User: What surface does this antibody Fv cover on its target, a putative pterin-4-alpha-carbinolamine dehydratase from Bacillales?

Target: MADQTRISGEEKEQRVSQLDGWKLVDEKFVTKRFRFQDFLTGIQFVNRVAEYAEDIQHHPFISIDYKMVTIKLTSWEAGGLTELDLECARRYDDLYATLAE

Starting design: VH: QVQLVQSGAEVKKPGASVKVSCKASGYNFLFYFIHWVRQAPGQGLEWMGRIFPFNGNTKYAPRLQDRVTMTRDTSTSTVYMELSSLRSEDTAVYYCARSENFSLAYWGQGTTVTVSS VL: DVVMTQSPLSLPVTLGQPASISCKSSQSLMLLSGRNLLNWFQQRPGQSPRRLIYEASNRDSGVPDRFSGSGSGTDFTLKISRVEAEDVGVYYCMQSRKEPLTFGQGTRLEIK

Expert: It covers a largely helical, acidic surface and part of the N-terminal loop. All structures and binding effects here are computed predictions, not measurements. Numbering runs sequentially along each chain.

Heavy-chain aromatic rings lie against target Ile56, Leu84 and their polar neighbours, while light-chain CDR-L1 meets target Arg48 and Glu51. Each variant is compared with the baseline, the best design so far.

User: What is the expected outcome of heavy-chain F54Y with S99N?

Expert: Binding is likely much impaired. In CDR-H2, Phe54 rests against target Gln4 and Leu84, while Ser99 in CDR-H3 has no steady contact. The variant has no reliable pose, so contacts cannot explain the loss or separate the swaps.

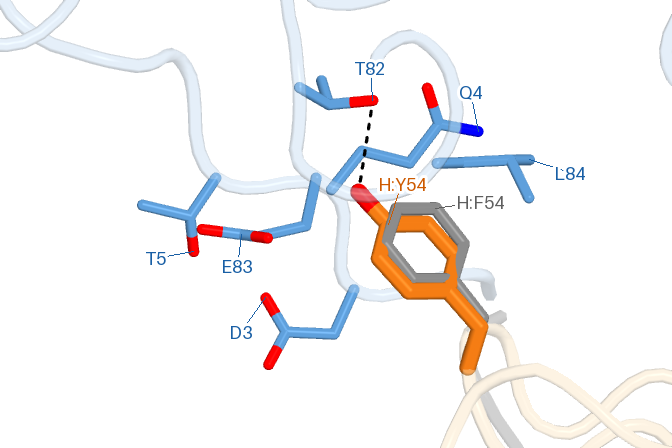
Heavy-chain F54Y near target Gln4, Thr82 and Leu84, with the old side chain gray, the new one orange and target residues blue. These views use one predicted model apiece and draw its polar contacts as dashes; a bond that most other predictions lack is treated as absent in the text.

User: Is heavy-chain F54Y with F102L likely to hurt the interaction?

Expert: Yes, it likely hurts badly. Phe102 in CDR-H3 lies against target Glu51 and Asp55. Leucine stays hydrophobic but gives up the flat ring. The binding geometry is again uncertain, and either swap could be responsible.

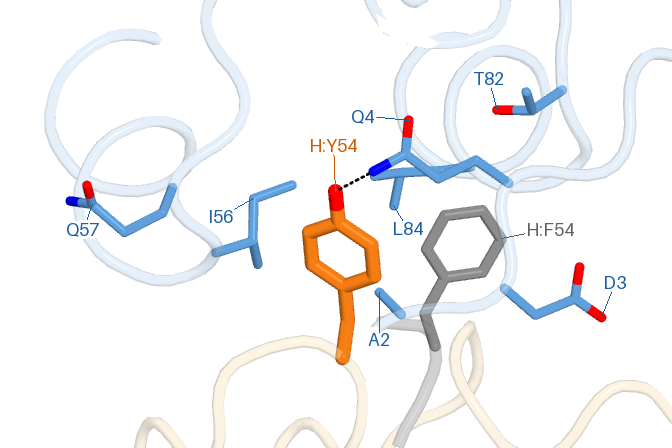
Heavy-chain F54Y near target Gln4, Ile56 and Leu84.

User: Might heavy-chain F54Y alone bind more poorly?

Expert: Yes, much poorer binding is expected. Adding a hydroxyl to the ring beside target Gln4 and Leu84 is enough to leave this design without a dependable pose. The earlier losses therefore say little about S99N or F102L.

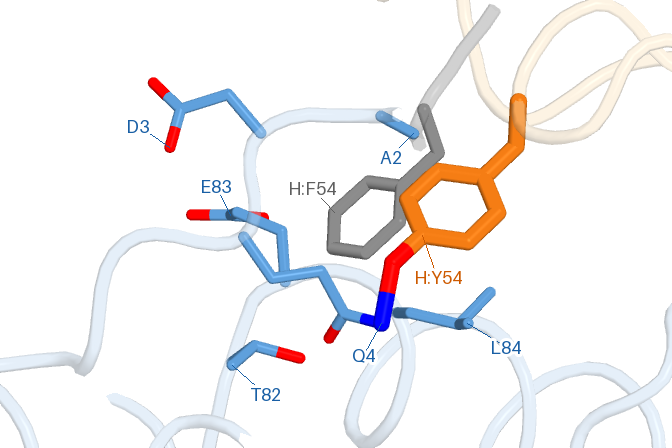
Heavy-chain F54Y near target Asp3, Gln4 and Leu84.

User: What is expected from light-chain L31N with E99D?

Expert: Binding is likely much improved, and both swaps enter the baseline. Leu31 in CDR-L1 only rests against target Glu51; asparagine keeps that contact and hydrogen-bonds to it, as suits an amide beside a carboxylate. Neighbouring light-chain Leu32 gains contact with target Asn47 and Glu51, including a backbone hydrogen bond to the latter, although heavy-chain Tyr32 loses its hydrogen bond to target Arg91.

Position 99 in CDR-L3 has no steady contact before or after. That makes L31N the more plausible cause, but it is not isolated.

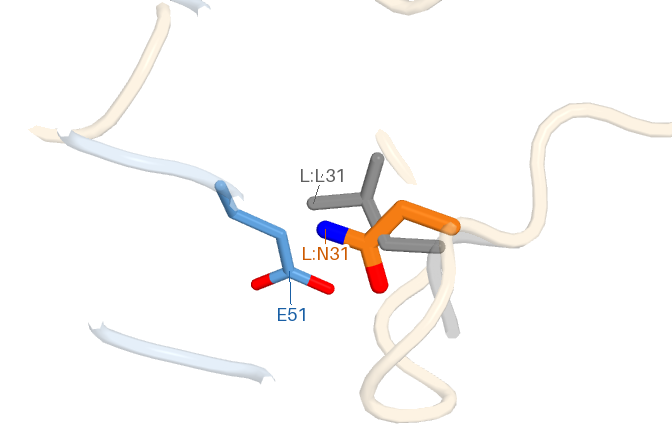
Light-chain L31N beside target Glu51.

User: Is heavy-chain F31Y likely to hurt?

Expert: Yes, a large loss is predicted. Phe31 in CDR-H1 sits against target Glu83, Leu84 and Glu87, with its backbone hydrogen-bonded to Arg91. An extra hydroxyl may fit poorly there, but the variant gives no trustworthy pose to check.

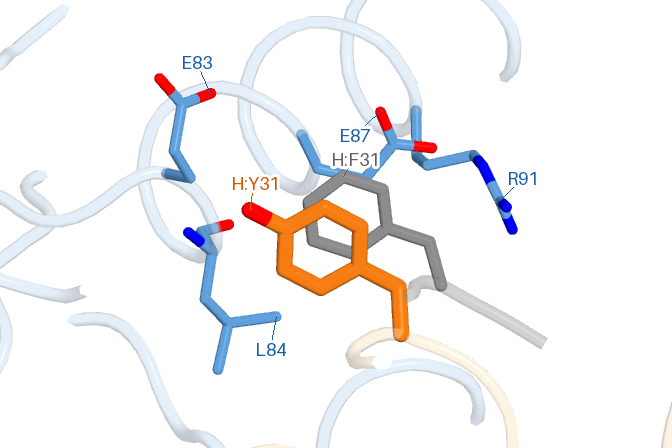
Heavy-chain F31Y among target Glu83, Leu84, Glu87 and Arg91.

User: Might heavy-chain P53T with N55Y bind more poorly?

Expert: Yes, far poorer binding is expected. In CDR-H2, Asn55 touches target Gln4, whereas tyrosine reaches target Leu84 and His58, hydrogen-bonding to the histidine. Position 53 makes no steady contact either way. The new contacts do not explain the loss; removing proline may loosen the loop, or the larger ring may displace it.

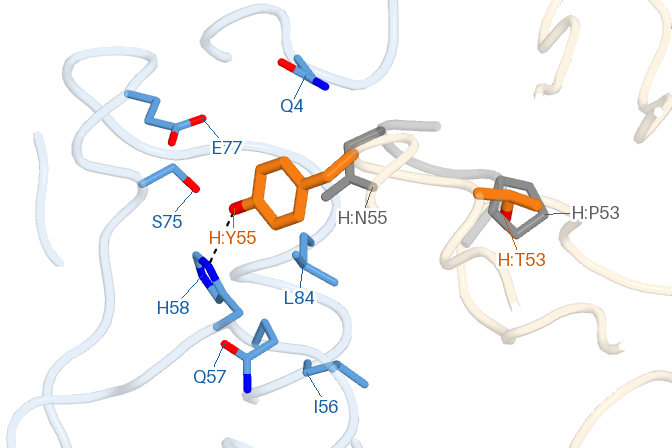
Heavy-chain N55Y and P53T near target Gln4, His58 and Leu84.

User: What is the expected outcome of heavy-chain F52W?

Expert: Binding is likely comparable, and the baseline stays. Phe52 in CDR-H2 spans target Ile56 and Leu84. Tryptophan keeps only Ile56, while heavy-chain Phe54 picks up target Asp3. The larger ring seems tolerated without offering a net benefit.

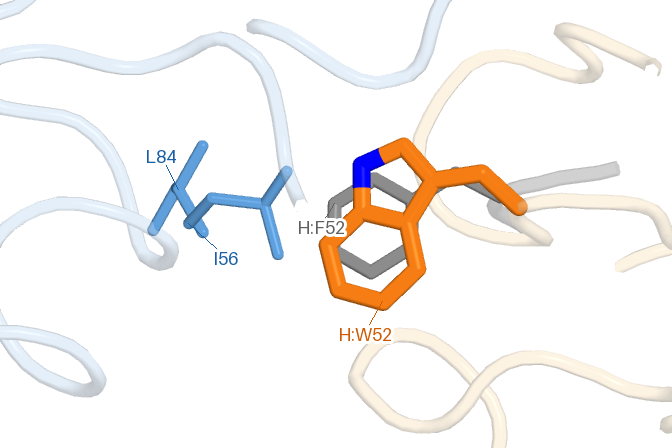
Heavy-chain F52W beside target Ile56 and Leu84.

User: Would heavy-chain F54L hurt the interaction?

Expert: Yes, it likely hurts severely. Leucine replaces the ring lying against target Gln4 and Leu84, and no clear binding arrangement emerges. Hydrophobic character alone appears insufficient at this position.

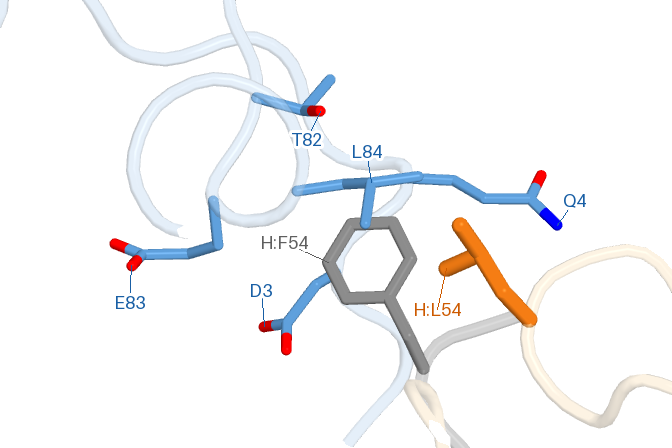
Heavy-chain F54L near target Gln4, Thr82 and Leu84.

User: Might heavy-chain F31Y with light-chain N31S bind more poorly?

Expert: Yes, much poorer binding is expected. Heavy-chain Tyr31 keeps the contact with target Glu87 and the backbone bond to Arg91, but loses Glu83 and Leu84. Light-chain Ser31 still hydrogen-bonds to target Glu51 without nestling against it, and light-chain Leu32 and Ser33 gain contacts with target Asn47. Since F31Y alone fares badly, it may account for this loss too.

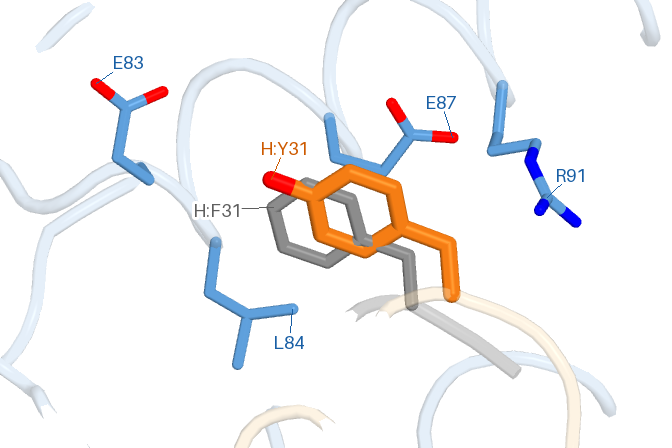
Heavy-chain F31Y with target Glu83, Leu84, Glu87 and Arg91.

User: What is expected from heavy-chain F54D?

Expert: Binding is likely greatly impaired. Aspartate removes the ring against target Gln4 and Leu84 and brings a negative charge near target Glu83. Lost packing and repulsion are plausible causes, though the variant cannot be placed reliably.

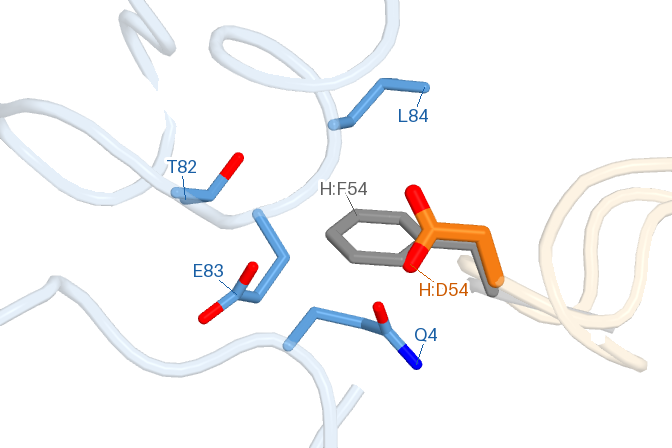
Heavy-chain F54D, overlaid on the baseline pose, near target Gln4, Glu83 and Leu84.

User: Is heavy-chain F54Y likely to hurt on the present baseline?

Expert: No, it is actually predicted to help, and it joins the baseline. Tyrosine preserves the contacts with target Gln4 and Leu84 and adds a hydrogen bond to target Thr82.

The same swap fares far worse in the starting design, which lacks only light-chain L31N and E99D. Perhaps a firmer light-chain hold steadies the complex enough for the hydroxyl to find its partner, though that mechanism is an inference.

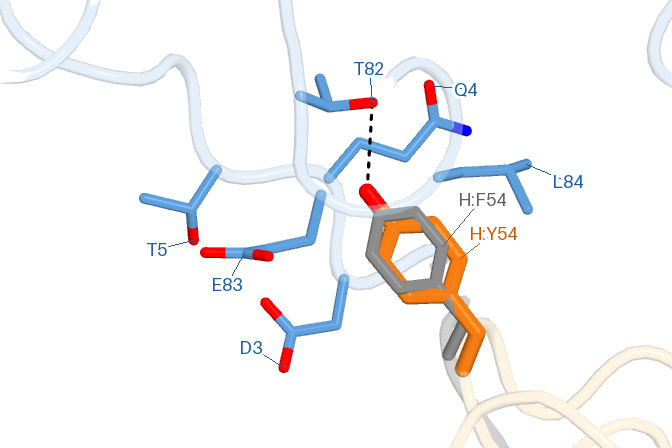
Heavy-chain F54Y beside target Gln4, Thr82 and Leu84.

User: Might heavy-chain Y32A bind more poorly?

Expert: Yes, far poorer binding is expected. Tyr32 in CDR-H1 lies against target Arg91, and aromatic rings make good partners for arginine. Alanine is probably too short to substitute, although no dependable pose confirms this.

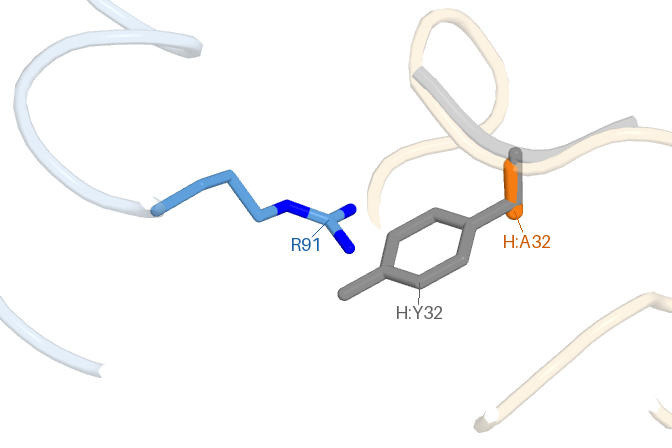
Heavy-chain Y32A beside target Arg91.

User: What is the expected outcome of heavy-chain F31H with light-chain S33R?

Expert: Binding is likely much impaired. Histidine puts a smaller, more polar ring where heavy-chain Phe31 meets target Glu83, Leu84 and Glu87. Light-chain Ser33 touches target Arg48 and hydrogen-bonds to Gln44 through its backbone and to Glu51 through both backbone and side chain. Arginine could crowd that site and repel Arg48. With the pose unresolved, neither swap can be singled out.

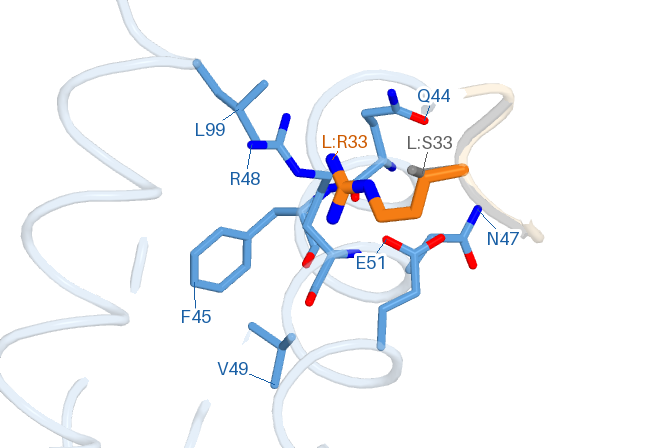
Light-chain S33R, overlaid on the baseline pose, near target Gln44, Arg48 and Glu51.

User: Would heavy-chain Y32F with light-chain R35Y hurt?

Expert: Yes, it likely hurts a great deal. Heavy-chain Phe32 retains the contact with target Arg91. In CDR-L1, tyrosine removes a like-charge pairing with target Arg48 and hydrogen-bonds to it, but gives up Arg35's salt bridge to target Glu51. Light-chain Ser33 also loses touch with Arg48. The salt bridge may be worth more than the relieved repulsion, though the missing heavy-chain hydroxyl could also matter.

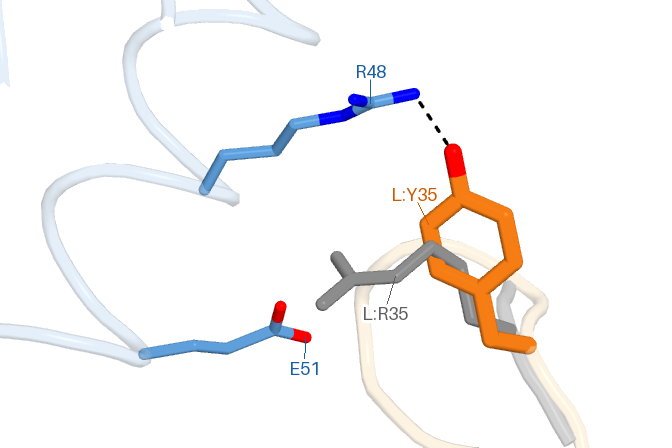
Light-chain R35Y beside target Arg48 and Glu51.

User: Might heavy-chain Y54R bind more poorly?

Expert: Yes, much poorer binding is expected. Tyr54 rests on target Gln4 and Leu84 and hydrogen-bonds to Thr82, while the arginine variant has no convincing pose. Despite nearby target acids, a flexible positive side chain seems a poor replacement for the ring.

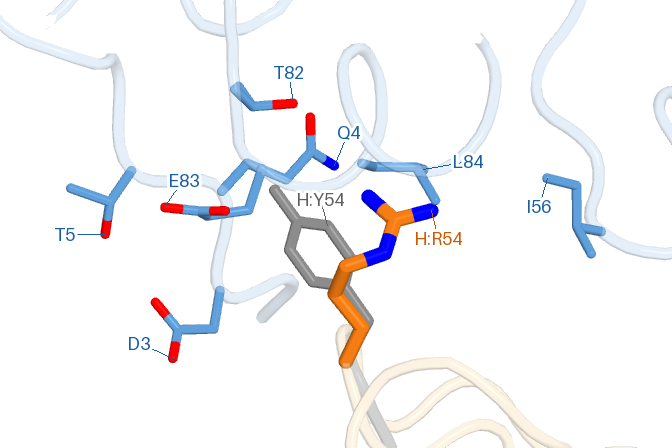
Heavy-chain Y54R, overlaid on the baseline pose, near target Gln4, Thr82 and Leu84.

User: What is expected from heavy-chain F102Y with light-chain L32S?

Expert: Binding is likely impaired. Heavy-chain Tyr102 keeps target Asp55 and hydrogen-bonds to the backbone of target Tyr52, but leaves Glu51. Light-chain Ser32 hydrogen-bonds to target Glu51, yet lacks leucine's packing against it and Asn47. Together the swaps appear to trade close packing for polar contacts that do not repay it.

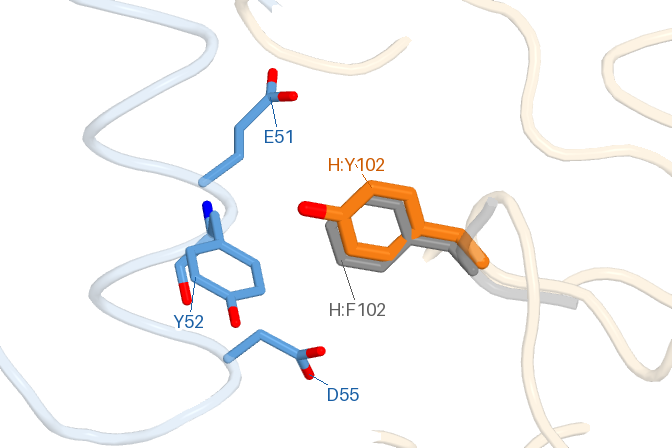
Heavy-chain F102Y near target Glu51, Tyr52 and Asp55.

User: Is heavy-chain F31H with light-chain L32Y likely to hurt?

Expert: Yes, a large loss is predicted. Histidine again alters the ring beside target Leu84, while tyrosine adds bulk where light-chain Leu32 meets target Asn47 and Glu51. No reliable pose shows which matters more.

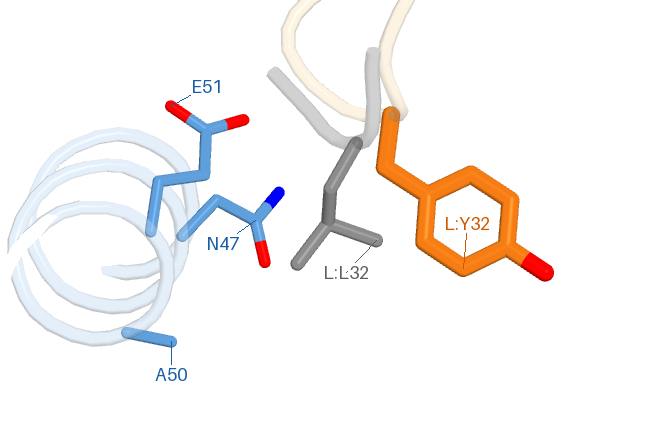
Light-chain L32Y, overlaid on the baseline pose, near target Asn47, Ala50 and Glu51.

User: Which design comes out best overall?

Expert: The one carrying light-chain L31N and E99D with heavy-chain F54Y. It is predicted to bind far better than the start, with a confidently modelled interface.

Final design: VH: QVQLVQSGAEVKKPGASVKVSCKASGYNFLFYFIHWVRQAPGQGLEWMGRIFPYNGNTKYAPRLQDRVTMTRDTSTSTVYMELSSLRSEDTAVYYCARSENFSLAYWGQGTTVTVSS VL: DVVMTQSPLSLPVTLGQPASISCKSSQSLMNLSGRNLLNWFQQRPGQSPRRLIYEASNRDSGVPDRFSGSGSGTDFTLKISRVEAEDVGVYYCMQSRKDPLTFGQGTRLEIK

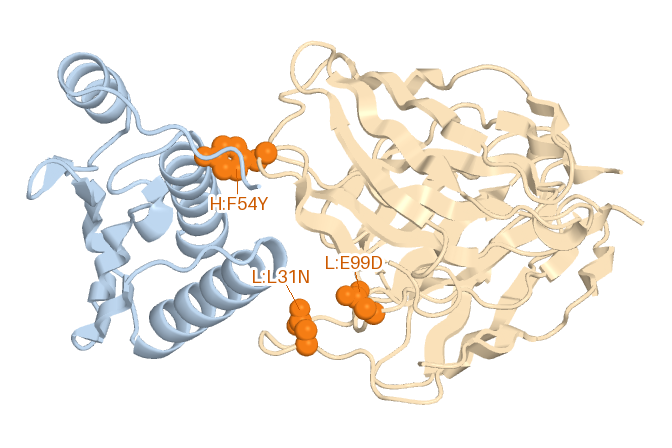
The whole final complex, with the target pale blue, the binder pale orange and side chains that differ from the start as orange spheres.

User: What does this target want from a binder?

Expert: The predictions favor polar contacts around target Glu51 and aromatic packing around target Ile56 and Leu84. On the light chain, that means hydrogen bonds from Asn31 and the small Ser33, hydrophobic bulk from Leu32 and a salt bridge from Arg35. Each is varied only alongside another swap, so their individual worth is less certain.

On the heavy chain, they favor phenylalanine at 31, a ring at 32 against target Arg91, and phenylalanine or tryptophan at 52. Phe102 and the unvaried Phe33 cover target Asp55. At 54 they favor tyrosine reaching target Thr82, but only with the light-chain swaps present; without them, phenylalanine fares better.

They disfavor tyrosine at heavy-chain 31, alanine at heavy-chain 32, and leucine, aspartate or arginine at heavy-chain 54. They also suggest avoiding new hydrogen bonds that cost packing or a salt bridge: in both improved variants, the swapped interface residue adds a hydrogen bond while keeping its existing partners.